# Fitting a nanobody to Immunity protein 8

The binding site on Immunity protein 8, from Burkholderiaceae, posed a mixed chemical problem. Aromatic and aliphatic side chains lay close to glutamates, so a binder had to cover oily surface while leaving charged groups with either water or a polar partner.

Target sequence, possibly one domain of the protein: MKVEAKTFDSIEIEDPLDDFRPADISNFGTWIRVGIGTSGSPAADNFEILVCTPTWLDSYIEGEKDGAAWGRHMLIVSHYDVDQIKRAVERLVSRCGSDDWVSTAQKIARFAHWEFEDYAA

Starting nanobody (VHH): QVQLVESGGGMVQPGGSLRLSCAASGFRVFFFDMHWVRRAPGKGPEWVSTIRFFSGSTYYADSVKGRFTISRDNAKNTLYLQMNSLKPEDTALYYCAKESLLQPPSPPSIAYWGQGTQVTVSS

The two are predicted to dock like this:
Amino acid sequence: MKVEAKTFDSIEIEDPLDDFRPADISNFGTWIRVGIGTSGSPAADNFEILVCTPTWLDSYIEGEKDGAAWGRHMLIVSHYDVDQIKRAVERLVSRCGSDDWVSTAQKIARFAHWEFEDYAA
Amino acid sequence: QVQLVESGGGMVQPGGSLRLSCAASGFRVFFFDMHWVRRAPGKGPEWVSTIRFFSGSTYYADSVKGRFTISRDNAKNTLYLQMNSLKPEDTALYYCAKESLLQPPSPPSIAYWGQGTQVTVSS
């Protein structure tokens, strides 16, 4: 099936991602919400991705008592660029199409938090 | 829109136990650092406990270490505080709080609070 990213939102301000800008484009971490579904249908599931820079990650991980964390649901970027973020997500999504939606969503879930990920267990 | 609703407070004798709940809507607790904060009569807010979103690591104020346990249930979108061996000094209004991931250089700031649930420990 053919799939597409339909919407990009900032979780921090609950608005379209285009309305969000970090104060420091070289040092940020923010959750984004991407609506992904079949081309030609209005239906979409929510997927969440932590977009962050290495500097932000370093600072956040210093607060962990073990000094380690699993890097799941992340897109690591050198700086904030909304168009590059959208392109990276669109490229990923275009490669995840499968025979049905659940199989497609499970491929996407290797990289993003699928809103129904825990329900399928 | 973000909403936090605390429950599970009440009156209990010293040495007793309570479990507080914080039901979240408008966001998922999985994605944010979450806290318990309390306000005792005539005092300012006191940090009690934190759970970090990234690792699930838990942190506690010295006054509650070994007695209180923070946890979350991501499927129910709910934060918990298990309080054991309660003391009169634990009497307070307890709030849960969502920390914003404000990008930098902002210190972590608590952006949203519930209305609180009262815990009263008395003989």

All structures were computer models, and their effects on binding were predicted, not measured. Residues were numbered sequentially along each chain, without an antibody numbering scheme. Each design was built on and compared with the best so far, called the template.

## CDR1 and CDR3 at the rim

The first design combined R28Y in CDR1 with Q103A in CDR3, replacing residues that had no steady contact with the target. It underperformed in silico and was set aside. No reliable pose emerged, so contacts could not explain the loss.

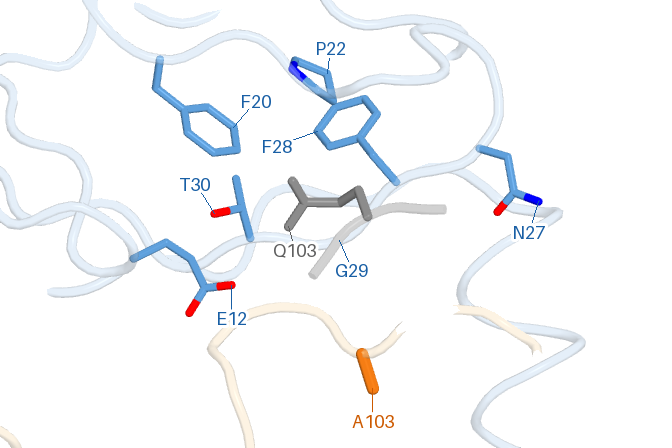
Q103A, overlaid on the template's pose near target Glu12, Phe20 and Phe28, with the old side chain gray, the new one orange and target residues blue. In every panel, a dashed line is a polar contact in that particular model; only those that persist from model to model count as bonds in the text.

P104R replaced a CDR3 proline that only grazed target Ala23. The result was a predicted gain, and this design became the template. Arg104 lay against target Trp56 and Tyr60, while binder Phe32 picked up target Trp31. Arginine can rest well on aromatic rings, but removing proline's backbone constraint may also have let the loop settle better.

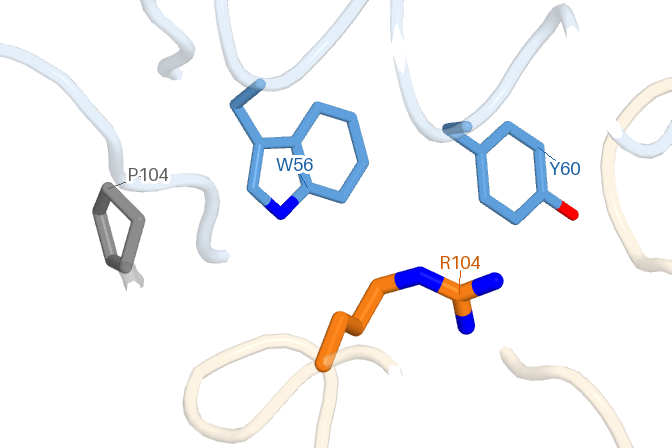
P104R beside target Trp56 and Tyr60, with the earlier binder overlaid on the new pose.

## CDR2 and the hydrophobic patch

Y59K came with Y112V. Binder Tyr59 had hydrogen-bonded to the backbone of target Gly63 and Lys65, whereas Tyr112 in CDR3 had no lasting contact. Predicted binding was essentially unchanged, and the template stayed. Lys59 merely brushed target Gly63, binder Phe32 and Asp33 lost their respective contacts with target Trp31 and Tyr60, and binder Phe54 gained target Arg72. The tyrosine's hydrogen bonds appeared dispensable.

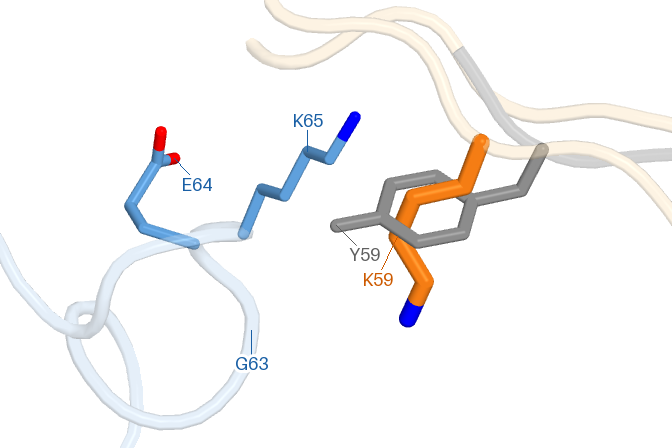
Y59K beside target Gly63, Glu64 and Lys65.

The next design paired F27V with F54P. Binder Phe27 had skimmed target Ile11, while Phe54 had covered a hydrophobic patch of target Leu50, Leu57, Tyr60, Ala69 and Met74. The pair roughly matched the template in silico and was not kept. Pro54 made only glancing contacts, but Val27 packed against target Ile11 and binder Arg28 reached target His113. Gains in CDR1 may have offset losses in CDR2.

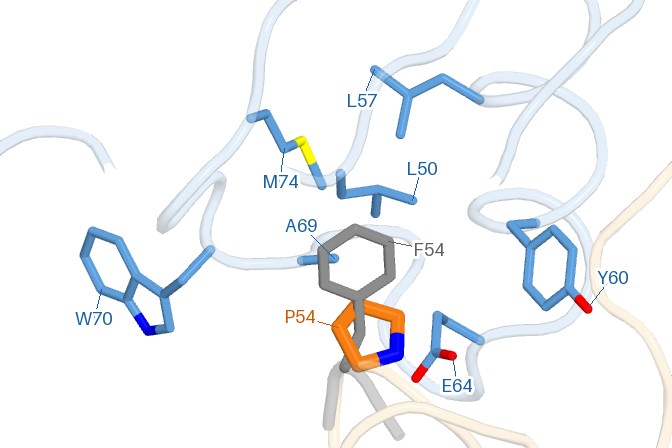
F54P among target Leu50, Tyr60, Glu64, Ala69 and Trp70.

F54A changed the same phenylalanine, together with L102T, at a CDR3 leucine that had rested on target Glu12 and Ile13. A large predicted loss followed, and the design was dropped. It could not be placed with confidence. Shrinking two hydrophobic side chains at once plausibly removed too much buried surface, though neither mutation could be blamed alone.

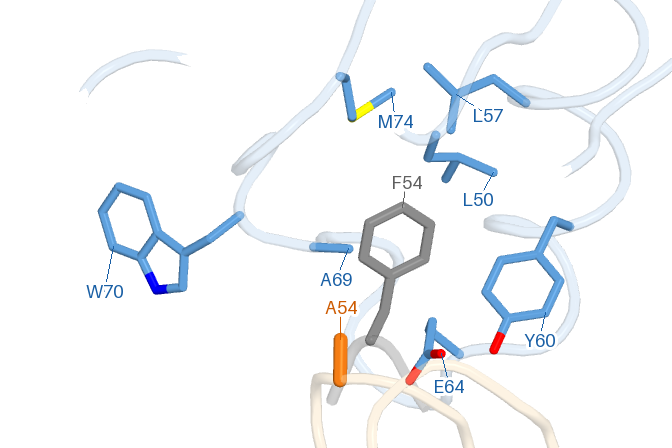
F54A, overlaid on the template's pose near target Leu50, Leu57, Tyr60 and Met74.

F54L and L102I revisited those two residues, one on the hydrophobic patch and the other on target Glu12 and Ile13. This design outperformed the template in silico and replaced it. Leu54 kept target Tyr60, Ala69 and Met74 and made a backbone hydrogen bond to Tyr60. Ile102 preserved the earlier packing and bonded backbone to backbone with target Gly29. Elsewhere, binder Arg28 met target His113 and binder Thr58 bonded to target Lys65, while binder Arg52 lost some hydrogen bonding. Keeping both side chains hydrophobic while reshaping them probably improved the fit, but their contributions were not separated.

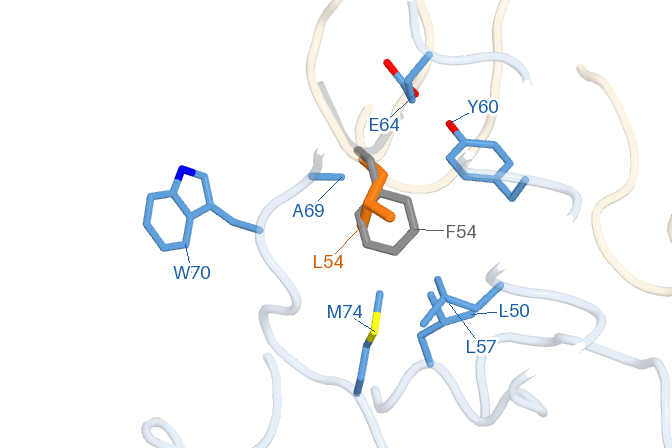
F54L among target Leu50, Leu57, Tyr60, Ala69 and Met74.

## Charged and hydrophobic positions across the loops

R104T exchanged the CDR3 arginine, which by then lay against target Tyr60. The prediction hardly moved, so Arg104 remained. Thr104 only skimmed target Arg21 and Ala23. This suggested that the earlier gain owed more to removing proline than to arginine's aromatic contacts.

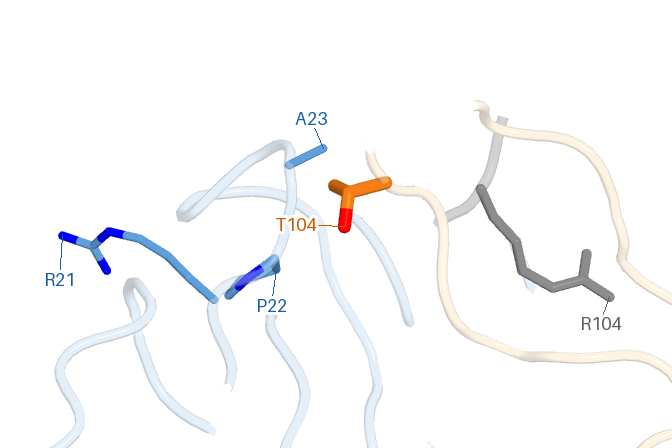
R104T near target Arg21, Pro22 and Ala23, with the earlier binder overlaid on the new pose.

L54K and Y59R put two positive charges into CDR2. Leu54 had contacted target Tyr60, Ala69 and Met74, and Tyr59 had bonded to the backbone of target Gly63 and Lys65. The design underperformed in silico and was discarded. Lys54 left those partners for target Trp31 and the backbone of Trp70 and Arg72, while Arg59 held only target Gly63. Because a positive charge at position 59 had been tolerated before, lysine's poor match to the hydrophobic patch was the likelier cause.

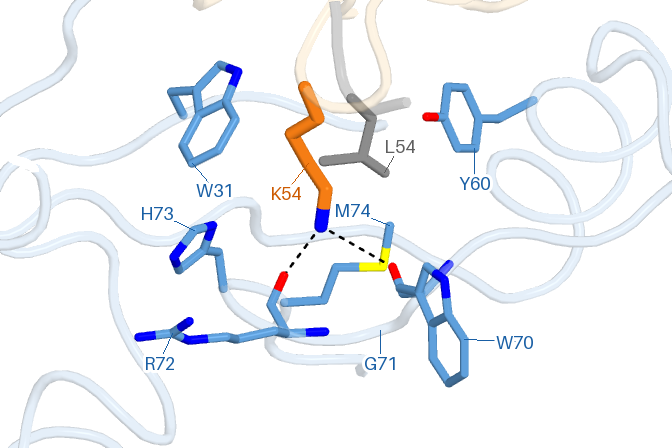
L54K near target Trp31, Tyr60, Trp70 and Arg72, with the earlier binder overlaid on the new pose.

R28S and K98Y removed two positive charges. Binder Arg28 had leaned on target His113, and Lys98 in CDR3 had formed a salt bridge with target Glu12. Together they brought a predicted gain, and both entered the template. Ser28 had no stable contact and Tyr98 scarcely reached target Ile11, although binder Phe27 now packed against that isoleucine. These contacts explained little. One possibility was that the salt bridge had not repaid the cost of stripping water from its charges.

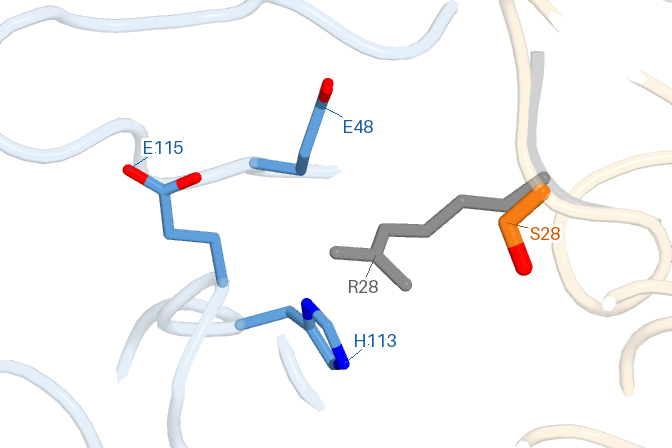
R28S near target Glu48, His113 and Glu115.

L54D, made alone, swapped the leucine on target Tyr60, Ala69 and Met74 for an acid of similar shape. The predicted loss was large, and Leu54 was retained. Asp54 touched target Ala69 and Trp70 and bonded to the Trp70 backbone, but gave up Tyr60 and Met74. That bond probably could not compensate for lost packing and a carboxylate beside nonpolar surface.

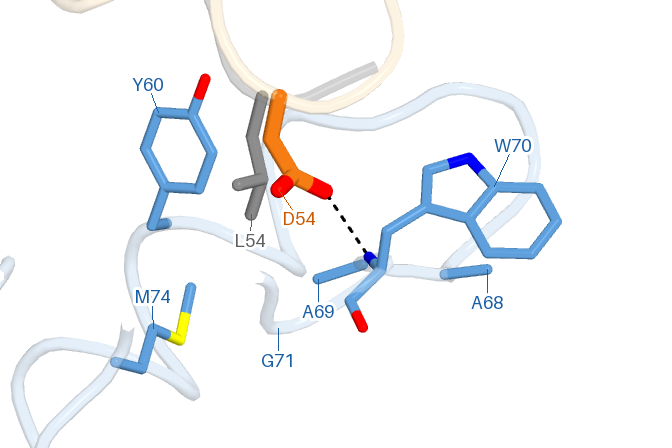
L54D among target Tyr60, Ala69, Trp70 and Met74.

L101F enlarged a CDR3 leucine that had packed against target Trp56 and used its backbone to bond to target Glu12 and Trp56. It underperformed the template in silico and was not adopted. Phe101 kept those contacts and added target Trp31. Other contacts appeared too, but binder Ile102 lost target Thr30, and framework Asn74 lost its hydrogen bond to target Asp118. The bulkier ring may have shifted the binder enough to outweigh the added packing.

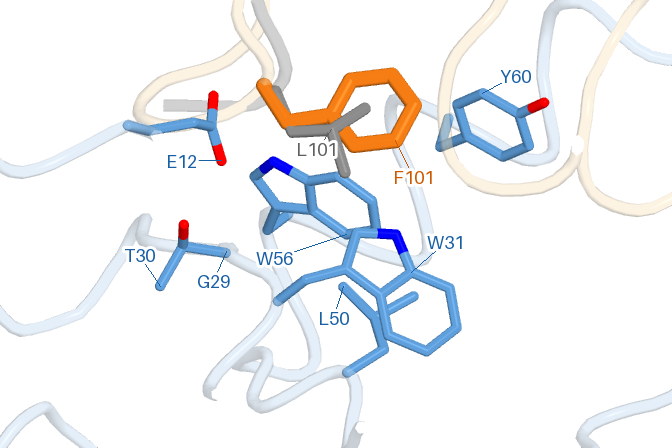
L101F near target Glu12, Thr30, Trp31 and Trp56.

## CDR1 and CDR2 around target Trp31

F31R was paired with Y98P. Binder Phe31 had lain against target Trp31, Glu48 and His113, with a backbone hydrogen bond to Trp31, while Tyr98 had grazed target Ile11. The outcome was neutral in silico, leaving the template in place. Arg31 preserved the backbone bond and the packing on Trp31 and His113, and it added a salt bridge to target Glu48 and a hydrogen bond to His113. Polar contacts apparently stood in for the aromatic ring, and tyrosine seemed unnecessary at position 98.

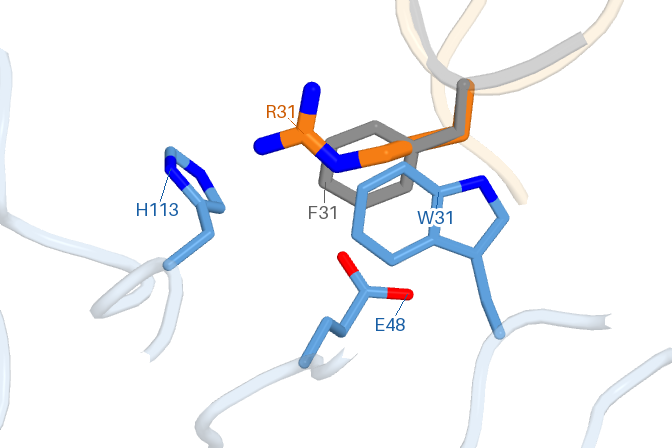
F31R beside target Trp31, Glu48 and His113.

R52V and F53Y altered neighbors in CDR2. Arg52 had formed a salt bridge with target Glu64, bonded to the Tyr60 backbone and packed along that helix. Phe53 had sat against target Trp31, Leu50 and Tyr60. The design underperformed by a wide margin in silico and was abandoned. With no dependable pose, the cause remained open: it could have been the lost arginine contacts, a hydroxyl forced into nonpolar surroundings, or both.

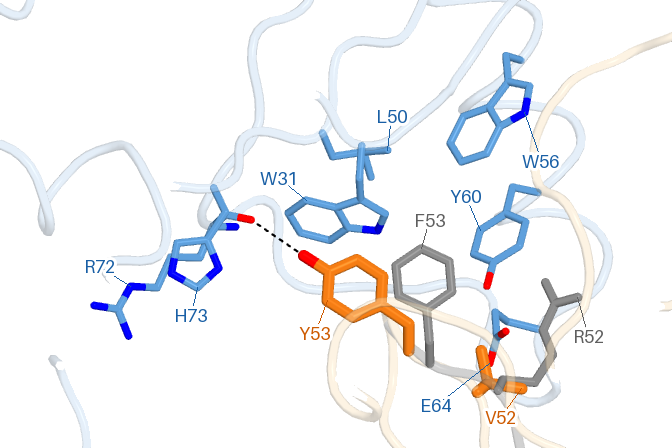
R52V and F53Y near target Trp31, Leu50, Tyr60 and Glu64.

In CDR1, G26I replaced a glycine that had brushed target Ile11, and F31D replaced the ring on target Trp31, Glu48 and His113. The pair produced a large predicted loss and went no further. Modelling gave no trustworthy pose. Repulsion between Asp31 and target Glu48 would fit the tolerance for arginine there, although losing a flexible glycine could also have distorted the loop.

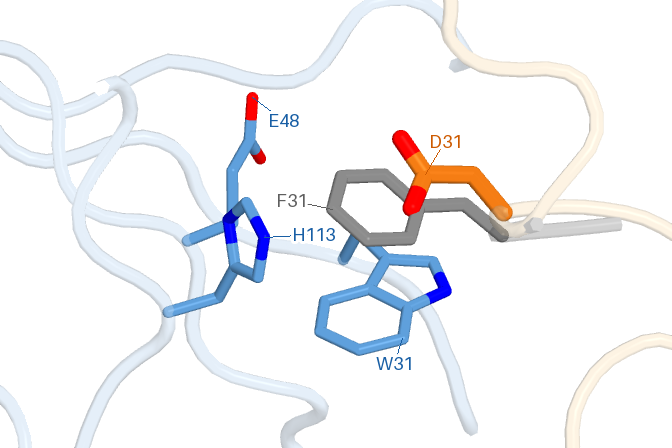
F31D, overlaid on the template's pose beside target Trp31, Glu48 and His113.

F27M changed the CDR1 phenylalanine resting on target Ile11. Predicted binding stayed about level, and Phe27 was kept. Met27 made only light contact with Ile11, suggesting that this packing contributed little.

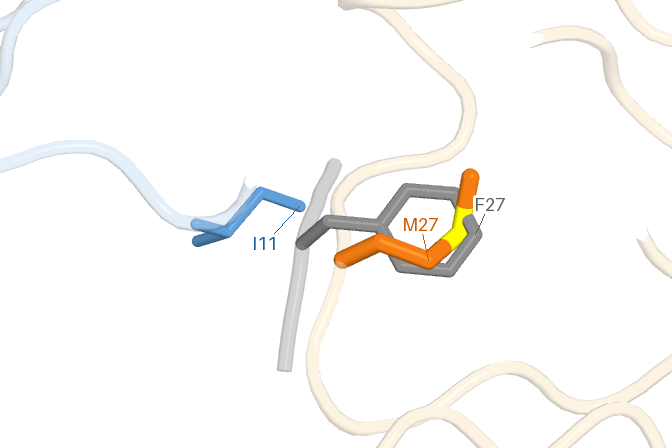
F27M beside target Ile11.

F53M replaced the CDR2 ring that had contacted target Trp31, Leu50 and Tyr60. It performed on a par with the template in silico and was not carried forward. Met53 lost target Leu50 but kept Trp31 and Tyr60, including a backbone hydrogen bond to the latter. A flexible hydrophobic side chain seemed able to do the ring's job.

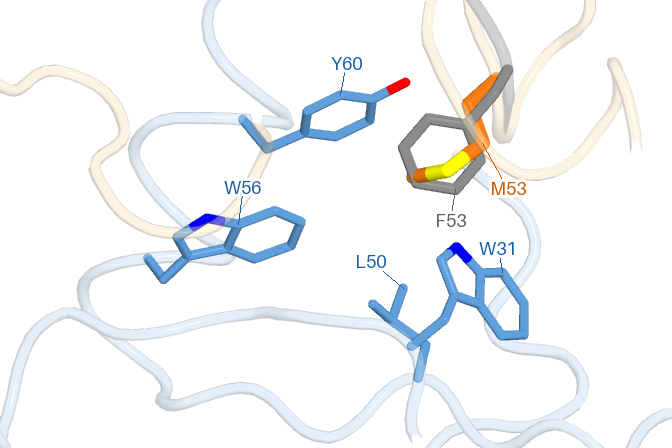
F53M among target Trp31, Leu50, Trp56 and Tyr60.

## The interface as a whole

The best design carried R28S, F54L, K98Y, L102I and P104R. It far outperformed the starting nanobody in silico, and its interface was predicted with moderate confidence.

Final sequence: QVQLVESGGGMVQPGGSLRLSCAASGFSVFFFDMHWVRRAPGKGPEWVSTIRFLSGSTYYADSVKGRFTISRDNAKNTLYLQMNSLKPEDTALYYCAYESLIQRPSPPSIAYWGQGTQVTVSS

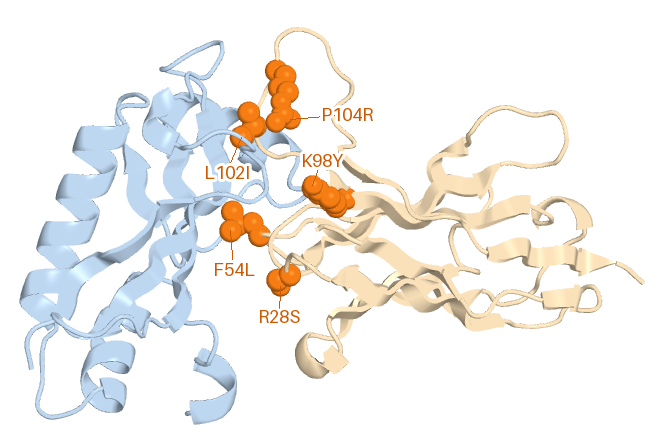
The final complex, with the target pale blue, the binder pale orange and side chains that differ from the start shown as orange spheres.

The predictions favored a hydrophobic center in CDR2, with phenylalanine or methionine at binder position 53 against target Trp31 and Tyr60, and leucine at 54 against target Tyr60, Ala69 and Met74. In CDR1, position 31 accepted phenylalanine or arginine, both large enough to span target Trp31, Glu48 and His113. In CDR3, the preferred arrangement had Leu101 on target Trp56, Ile102 on target Glu12 and Ile13, and a replacement for proline at 104.

Polar contacts surrounded this center in the best model: binder Arg52 and Ser55 met target Glu64, binder Asp33 met target Tyr60, and binder Ser100 met target Glu12, though none of these was tested alone.

The predictions argued most directly against aspartate at 54 and phenylalanine at 101. With less certainty, because the mutations came in pairs, they also disfavored lysine at 54, an acid at 31, shrinking 54 and 102 together, and combining the loss of Arg52 with tyrosine at 53.